Minibinder mutations against a bacterial IrrE N-terminal-like domain-containing protein

Target, a bacterial IrrE N-terminal-like domain-containing protein (possibly a single domain of it): MIYDTLDEALTDMQTLGTWDPDRLISHYGITYHLTSGLPDNINGYSIPLTRTFFINEKTSFPTFVKCHEFYHCLLDDSIEPLIDTSMVSNSKIESRANHGAFYIMIKNYVNESGIEPQDFDVTRFSDAYCLEPKQQLFIRNIAEDALGIKINTGAFSL

Starting minibinder, 89 residues: QSIPETAKMRLLKRAPYFVPPAKKFIEDNADEIDKLIERGVKAKSDGEVAEVKDDFYALAKANGLEEDEALLTWALVYGIIVAGKIKNQ

Computed backbone of the complex, before any changes:
């Protein structure tokens, strides 16, 4: 593993001057491939020990899979291949990779679109990347932290 | 008494995660692939590992694997080789 914690990784990435996933992957010497060798119910396949991951070419959310598997190569010290069958987290390791993935995607989306952080819309972001609606609360919380904003907050509470 | 997981057991445990041609290739050739893994673990140079990789691709092609299927299956095999090298240090 390259980093001990998610916060360490995100702090260092902030200094690189880019949130483009392909530039980040290249910076860390990680290799990835699109593959037809995975069945439809498996979106990603990572081998952190060899800093290599695979994206199912048929997945509906390839950018999320890319960022998710990238984090396995950064933060995991598993000597076994990691297999990703869904966007829904089943473990602390998967939840950490999901958090890191959405953080990168949000930062990159804002940088590439040129919108102001306060104009970030979770639904538009989710639609742009074909993300599942049930993830939107999680994405909102990450966006508030990553962009320093409040979304649908208690600013108007009674 | 505990029994450590062997390279062949790791290989076969992962076969269900691949499309049918790759799954069948792994299952039908598990013993030959295990011999390739053993060679890779014992290899002392990048050249010897490259020979293992070449022999693996020849075996995969002889069993009808598409290039993408062979690459993915090799990545699993190479991961097992690297893990075996670390264990032997």
């Amino acid at each position: 593993m390259i980093y001990d914690t998610l916060d360490e990784a995100l702090t260092d990435m902030q200094t690189l001057g880019t949130w483009d996933p392909d530039r980040l992957i290249s910076h860390y010497g990680i290799t990835y491939h699109l593959t037809s060798g995975l069945p439809d119910n498996i979106n990603g396949y990572s081998i952190p020990l060899t800093r290599t991951f695979f994206i199912n070419e048929k997945t509906s959310f390839p950018t999320f899979v890319k960022c998710h598997e990238f984090y396995h190569c950064l933060l995991d010290d598993s000597i076994e291949p990691l297999i990703d069958t869904s966007m829904v987290s089943n473990s602390k390791i998967e939840s950490r990779a999901n958090h890191g993935a959405f953080y990168i995607m949000i930062k990159n989306y804002v940088n590439e679109s040129g919108i102001e952080p306060q104009d970030f819309d979770v639904t538009r972001f989710s639609d742009a990347y074909c993300l599942e609606p049930k993830q939107q609360l999680f994405i909102r919380n990450i966006a508030e932290d990553a962009l320093g904003i409040k979304i649908n907050t208690g600013a108007f509470s009674l | 008494q505990s029994i450590p997981e062997t390279a062949k057991m790791r290989l076969l445990k992962r076969a269900p995660y691949f499309v049918p041609p790759a799954k069948k290739f792994i299952e039908d050739n598990a013993d030959e692939i295990d011999k390739l893994i053993e060679r890779g673990v014992k290899a002392k140079s990048d050249g010897e590992v490259a020979e293992v990789k070449d022999d693996f691709y020849a075996l995969a092609k002889a069993n009808g694997l598409e290039e993408d299927e062979a690459l993915l299956t090799w990545a699993l095999v190479y991961g097992i080789i690297v893990a075996g090298k670390i264990k032997n240090q």

The site combined target strand residues, including His33, Tyr45, Phe54 and Ile83, with loops at Ser36 to Ile42, Leu49 to Thr50 and Ile79 to Pro81. The binder met this surface with helix 1, the loop after it and helix 4. All structures and binding outcomes described here came from computed models of the complex, and none was measured. Each design carried one mutation and was compared with the template, meaning the best design up to that point.

Design 1. Methionine went in place of Ala75, a helix 4 residue that rested against target Phe54. The mutation was predicted to weaken binding and was not kept. Methionine reached target Thr50 and Thr52 as well as Phe54, but binder Val82 lost its contact with Thr50. The longer side chain may have propped the helix away from the target.

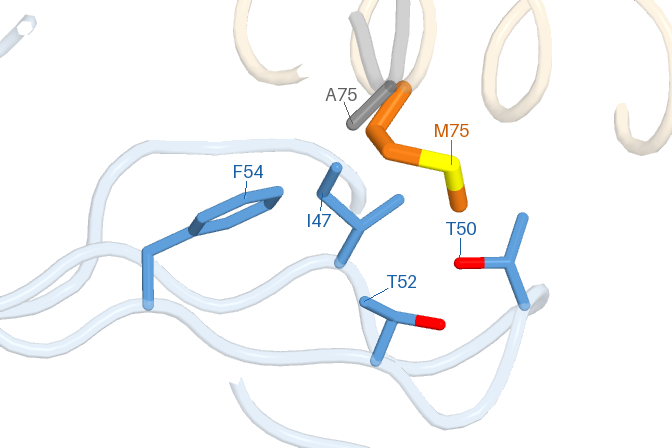
Methionine in place of binder Ala75 near target Ile47, Thr50, Thr52 and Phe54, with the old side chain gray, the new one orange and target residues blue. Throughout, dashed lines are the polar contacts of just the one model drawn; the discussion ignores those that don't recur across predictions.

Design 2. Histidine was put in place of Arg10, which lay against target Glu80 from helix 1 and formed a salt bridge with it. Predicted affinity was about the same, and the template stood. Histidine only grazed target Ile79 and Glu80, suggesting that this particular salt bridge had contributed little.

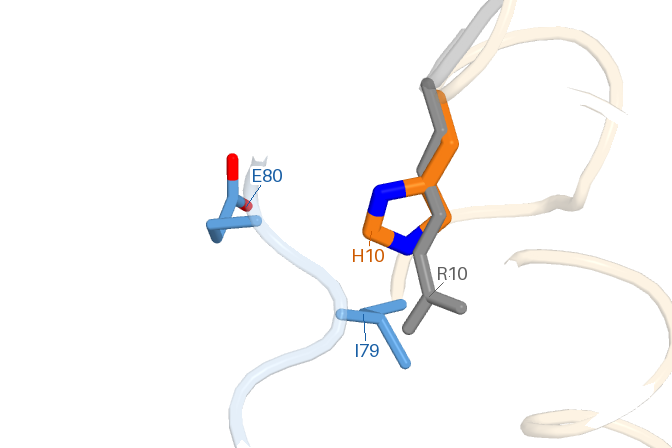
Histidine in place of binder Arg10, with target Ile79 and Glu80.

Design 3. This design had asparagine in place of Asp68, a helix 4 residue that hydrogen bonded to target Ser36 and sat near the similarly charged target Glu57. Predicted affinity decreased, so aspartate stayed. Asparagine kept the hydrogen bond and removed the apparent charge repulsion, so the contacts did not explain the loss.

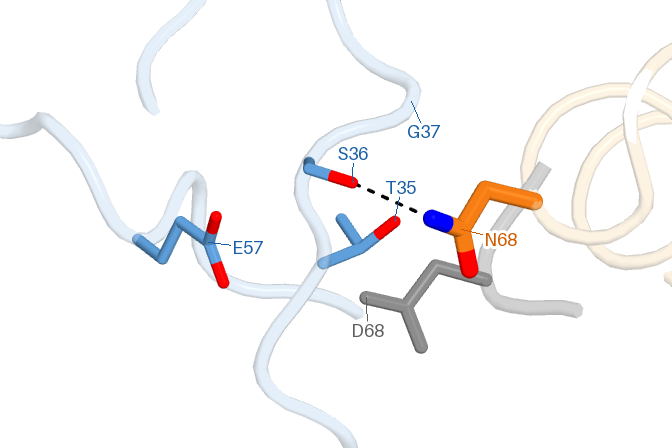
Asparagine in place of binder Asp68, with target Thr35, Ser36, Gly37 and Glu57.

Design 4. Phenylalanine stood in place of Tyr17, whose ring extended from helix 1 onto target Ile42 and Ile83. Predicted binding was essentially unchanged, and tyrosine was retained. Phenylalanine met the same isoleucines, which implied that the ring made the useful contact and the hydroxyl was dispensable.

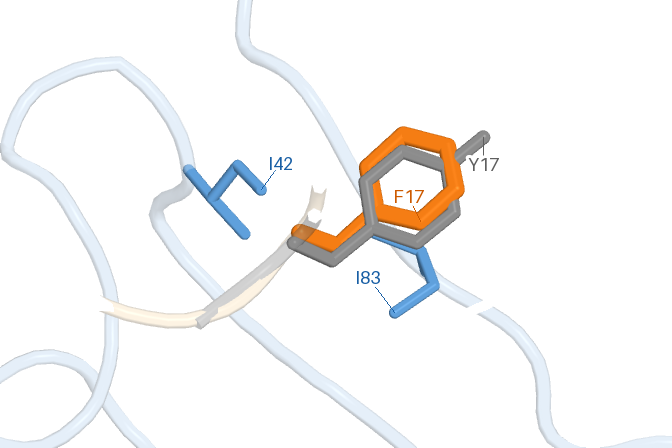
Phenylalanine in place of binder Tyr17, with target Ile42 and Ile83.

Design 5. Alanine went in place of Tyr78, a helix 4 residue that leaned on target Thr50. This was predicted to diminish binding and was set aside. Alanine scarcely reached the threonine, probably leaving bare a surface that the large ring had covered.

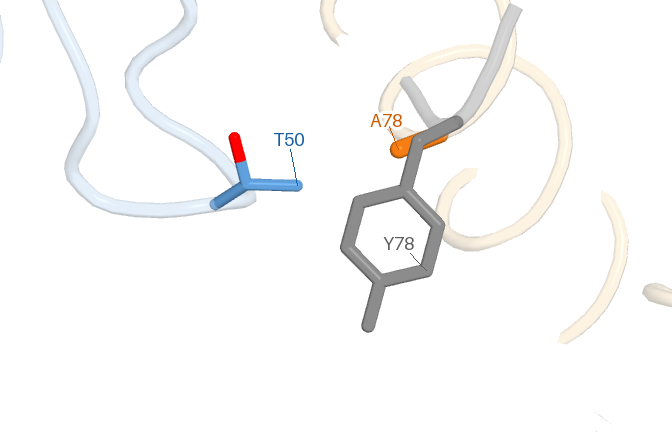
Alanine in place of binder Tyr78, with target Thr50.

Design 6. Tyrosine was put in place of Leu72, which projected from helix 4 among target Gly37, Leu38, Tyr45 and Phe54. Predicted affinity decreased sharply, and leucine stayed. The complex could not be modelled reliably, so no new contacts could be assigned. A rigid ring with a polar tip may have been too large for this mostly hydrophobic pocket.

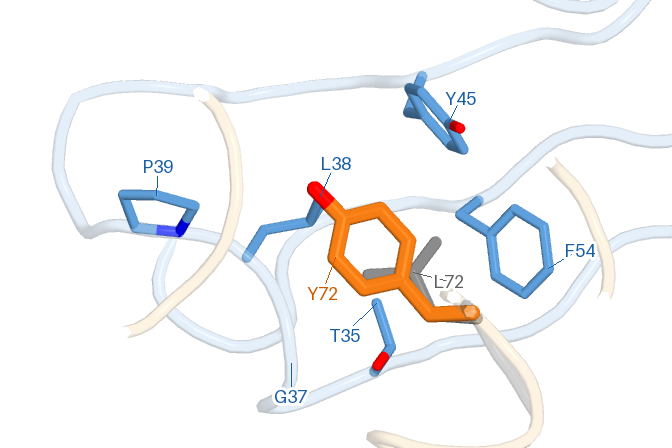
Tyrosine in place of binder Leu72, with target residues including Gly37, Leu38, Tyr45 and Phe54.

Design 7. This design had histidine in place of Glu69, a helix 4 residue that only brushed target Gly37. The mutation was predicted to boost binding greatly, and the design became the template. Histidine hydrogen bonded to both the backbone and the side chain of target Ser36 and lay against Gly37. Next to it, binder Asp68 gained a hydrogen bond and close contact with target Thr35. A ring able to donate and accept hydrogen bonds apparently suited this polar loop better than a second carboxylate beside Asp68.

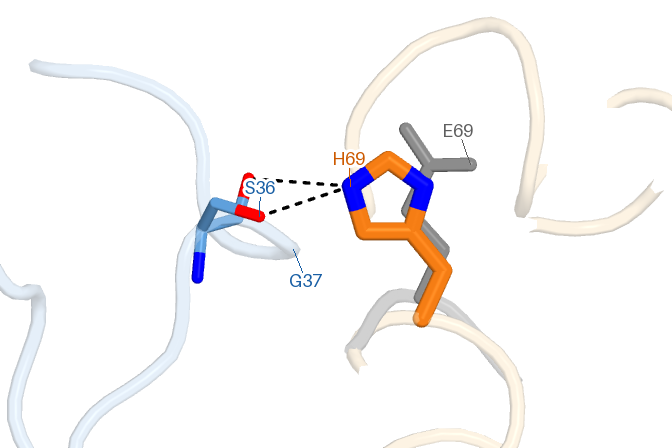
Histidine in place of binder Glu69, with target Ser36 and Gly37.

Design 8. With His69 now in the binder, serine went in place of Leu72, which still contacted target Gly37, Leu38, Tyr45 and Phe54. Binding was predicted to weaken greatly, and the mutation was dropped. Serine retained only the Phe54 contact. Although binder His69 settled against target Ser36, binder Phe18 lost target Leu38 and binder Leu71 lost target Phe54. A small polar group probably left the pocket underfilled and loosened its surroundings.

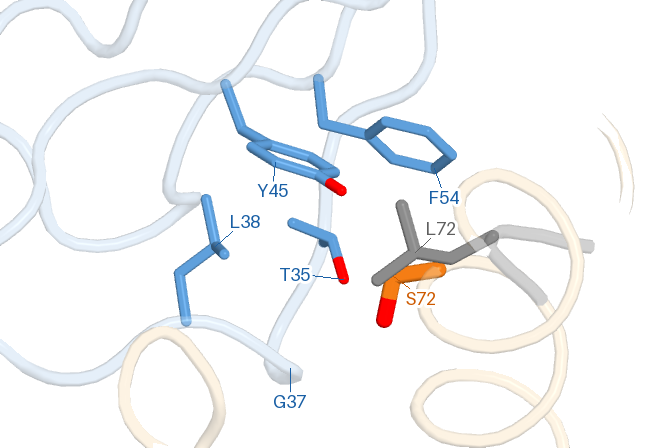
Serine in place of binder Leu72, with target Thr35, Gly37, Leu38, Tyr45 and Phe54.

Design 9. Tryptophan stood in place of Tyr17, the helix 1 ring lying on target Ile42 and Ile83. Predicted affinity decreased, leaving the template as it was. Tryptophan kept those partners and added target Leu38, Pro39 and Tyr45, while binder Phe18 lost its contact with Leu38. Binder Glu5 also no longer sat near the like charge of target Glu80. The larger ring may have won its extra surface at its neighbour's expense.

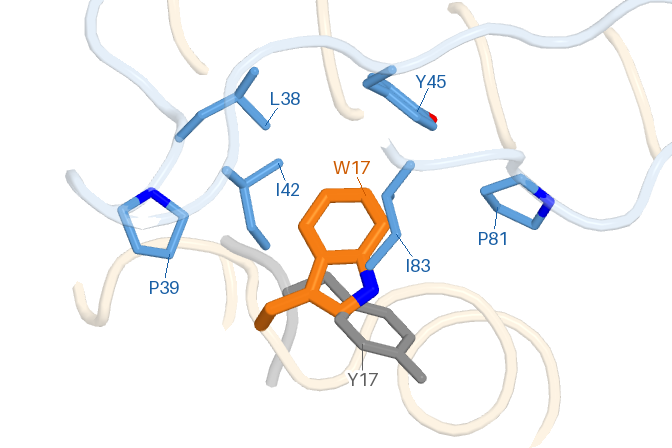
Tryptophan in place of binder Tyr17, with target Leu38, Pro39, Ile42, Tyr45, Pro81 and Ile83.

Design 10. Alanine was put in place of Leu72, in the pocket lined by target Gly37, Leu38, Tyr45 and Phe54. The mutation was predicted to diminish binding and was not carried forward. Leucine's hydrophobic contacts disappeared, and the alanine backbone hydrogen bonded to target Tyr45. The penalty was milder than with serine, perhaps because alanine left a gap without also burying a hydroxyl.

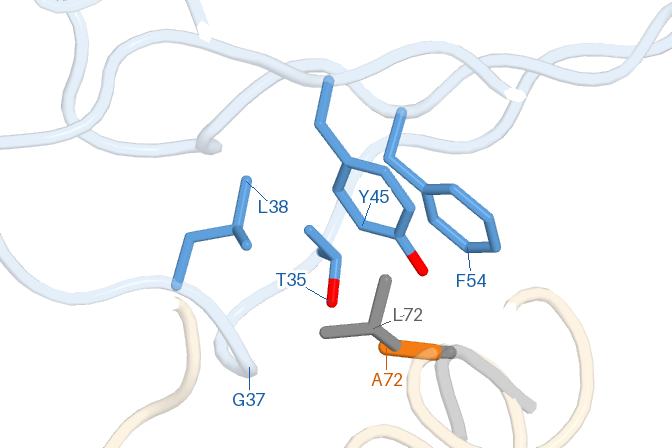
Alanine in place of binder Leu72, with target Thr35, Gly37, Leu38, Tyr45 and Phe54.

Design 11. This design had tyrosine in place of Leu71, a helix 4 residue touching target His33 and Phe54. It was predicted to weaken binding, so leucine remained. Tyrosine held both contacts and added a hydrogen bond to His33, but binder Asp68 lost its hydrogen bond to target Thr35. Making room for the ring may have shifted the adjacent turn of the helix.

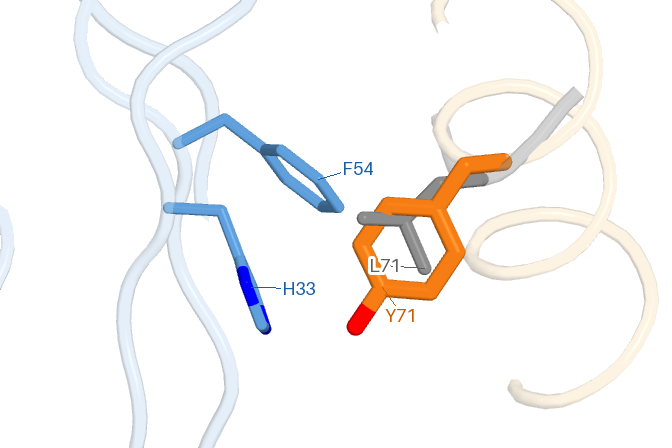
Tyrosine in place of binder Leu71, with target His33 and Phe54.

Design 12. Valine went in place of Gly79, where helix 4 passed lightly over target Ile47, Leu49 and Thr50. Predicted affinity decreased steeply, and glycine was kept. The binder adopted a different pose, with valine against target Ile42, Tyr45 and Ile83. The original arrangement probably had no room for a branched side chain at this point.

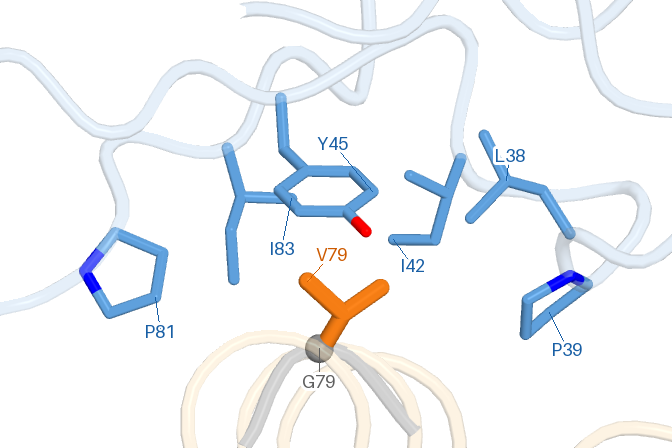
Valine in place of binder Gly79, with the old binder laid onto the new pose and target residues including Ile42, Tyr45 and Ile83.

Design 13. Isoleucine stood in place of Asp68. In this template the aspartate touched target Thr35, hydrogen bonded to it and to the side chain and backbone of target Ser36, and remained near target Glu57. The mutation was predicted to diminish binding severely and was discarded. No dependable binding geometry emerged. Isoleucine's side chain cannot form hydrogen bonds, a likely reason why the loss was larger than with asparagine on the earlier template.

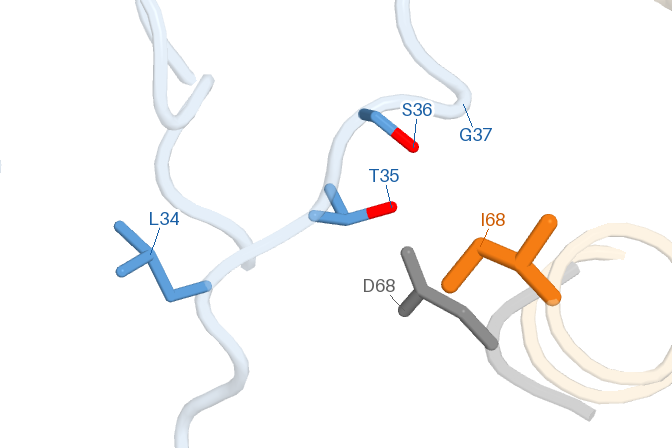
Isoleucine in place of binder Asp68, with target Leu34, Thr35, Ser36 and Gly37.

Design 14. Tryptophan was put in place of Ala75, whose methyl group met target Phe54. Predicted affinity decreased, and alanine stayed. Like methionine, tryptophan spread over target Thr50, Thr52 and Phe54, and this time binder Asp68 lost its hydrogen bond to target Thr35. Both results suggested that bulk here disturbed the seating of helix 4.

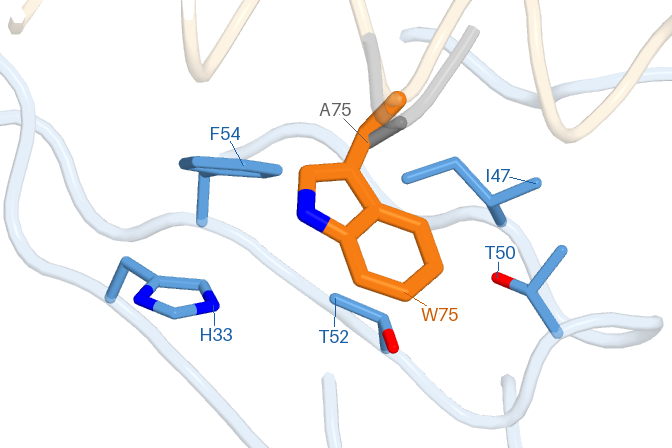
Tryptophan in place of binder Ala75, with target His33, Ile47, Thr50, Thr52 and Phe54.

Design 15. This design had glutamine in place of Arg14, a helix 1 residue that formed a salt bridge with target Glu80. The mutation was predicted to strengthen binding and joined His69 in the template. Glutamine gave up the salt bridge, hydrogen bonded to target Tyr45 and rested on target Pro81. The shorter, neutral amide probably fitted the edge of this hydrophobic surface better than a long charged side chain.

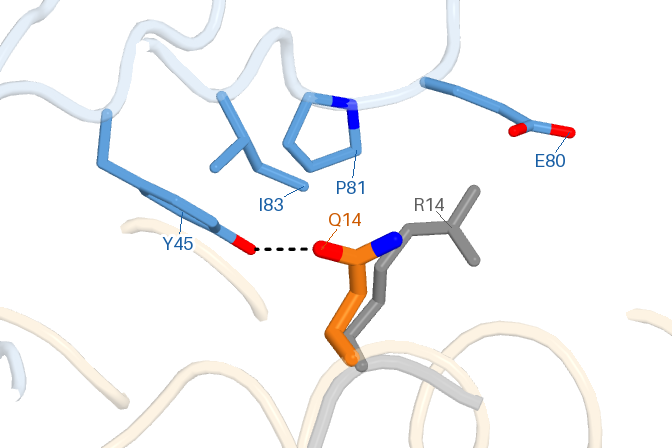
Glutamine in place of binder Arg14, with target Tyr45, Glu80, Pro81 and Ile83.

Design 16. Isoleucine went in place of Lys13, a helix 1 residue that formed a salt bridge with target Glu80 in the new template. Binding was predicted to weaken greatly, so lysine was retained. Isoleucine found no lasting partner on the target, and binder Phe18 lost contact with target Leu38. With Arg14 gone from the binder, lysine may have become the main counter-charge for the glutamate.

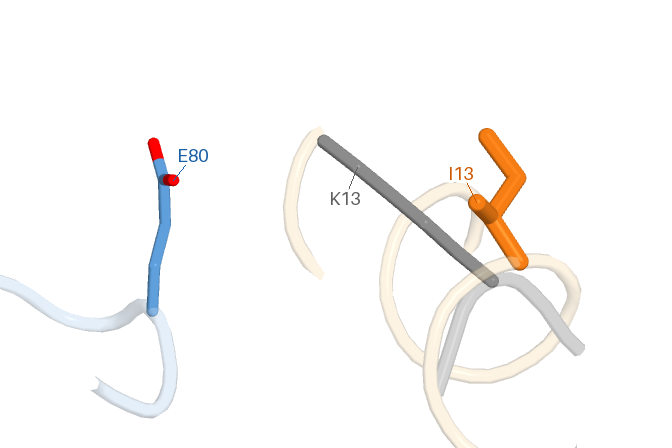
Isoleucine in place of binder Lys13, with target Glu80.

Design 17. Methionine stood in place of Gln1, at the binder's amino terminus, which had no consistent contact with the target. Predicted affinity held about level, and the template was unchanged. Methionine also stayed clear of the interface, which probably accounted for the lack of effect.

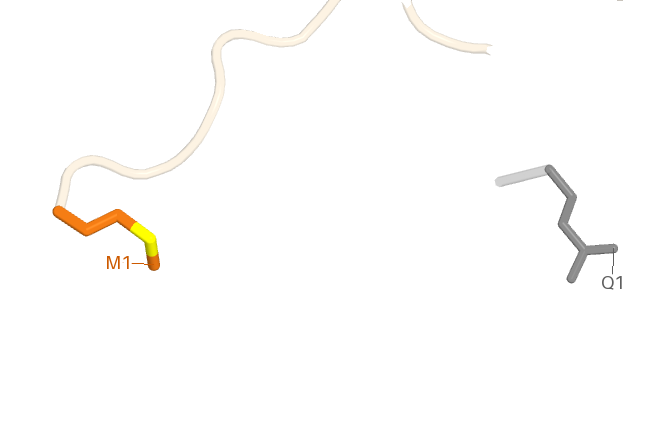
Methionine in place of binder Gln1, with the old binder laid onto the new pose and no target residue close enough to draw.

Design 18. Leucine was put in place of Ile86, a helix 4 residue lying against target Leu49. There was no appreciable change in predicted binding, and isoleucine stayed. Leucine made the same contact, suggesting that either branching pattern served at this position.

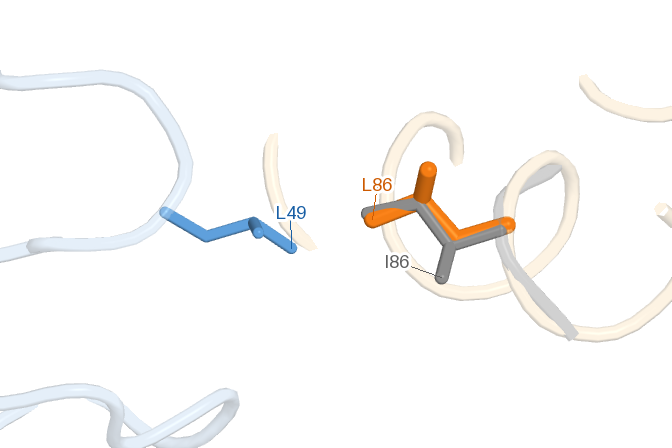
Leucine in place of binder Ile86, with target Leu49.

The best design overall was design 15, with histidine in place of Glu69 and glutamine in place of Arg14. Its predicted affinity was far higher than that of the starting binder, and its interface was modelled with confidence.

Final sequence: QSIPETAKMRLLKQAPYFVPPAKKFIEDNADEIDKLIERGVKAKSDGEVAEVKDDFYALAKANGLEEDHALLTWALVYGIIVAGKIKNQ

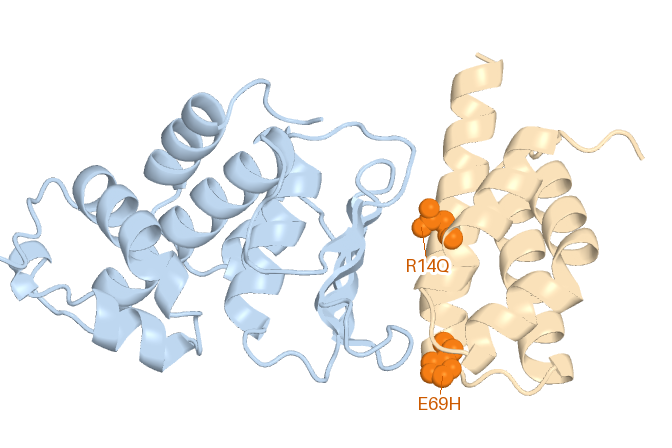
The whole final complex, with the target pale blue, the binder pale orange and the changed binder side chains, Gln14 and His69, as orange spheres.

The predictions favored a binder whose helix 4 fitted the target closely. Binder Leu72 occupied the hydrophobic pocket formed by target Gly37, Leu38, Tyr45 and Phe54, and outperformed tyrosine, serine and alanine. Around it, the models preferred leucine at binder position 71, a small side chain at 75, glycine over valine at 79 and the tyrosine ring at 78 against target Thr50. Binder Val82 and either isoleucine or leucine at 86 covered target Leu49.

At target Thr35 to Gly37, the predictions favored hydrogen-bonding side chains, namely binder Asp68 and His69. Binder Val19 added a backbone hydrogen bond to target Gly37, and binder Phe18 lay on target Leu38 and Tyr45, although neither was varied. On helix 1, the preferred set was lysine at 13 for target Glu80, glutamine at 14 for target Tyr45 and Pro81, and tyrosine or phenylalanine at 17 for target Ile42 and Ile83.

The predictions argued against extra bulk at binder positions 17, 71, 72, 75 and 79, against shrinking Leu72 or Tyr78, and against removing the charge of Asp68 or Lys13. Larger side chains that gained local contacts repeatedly cost contacts elsewhere, so the favored designs were those that added interactions while leaving the core of the interface in place.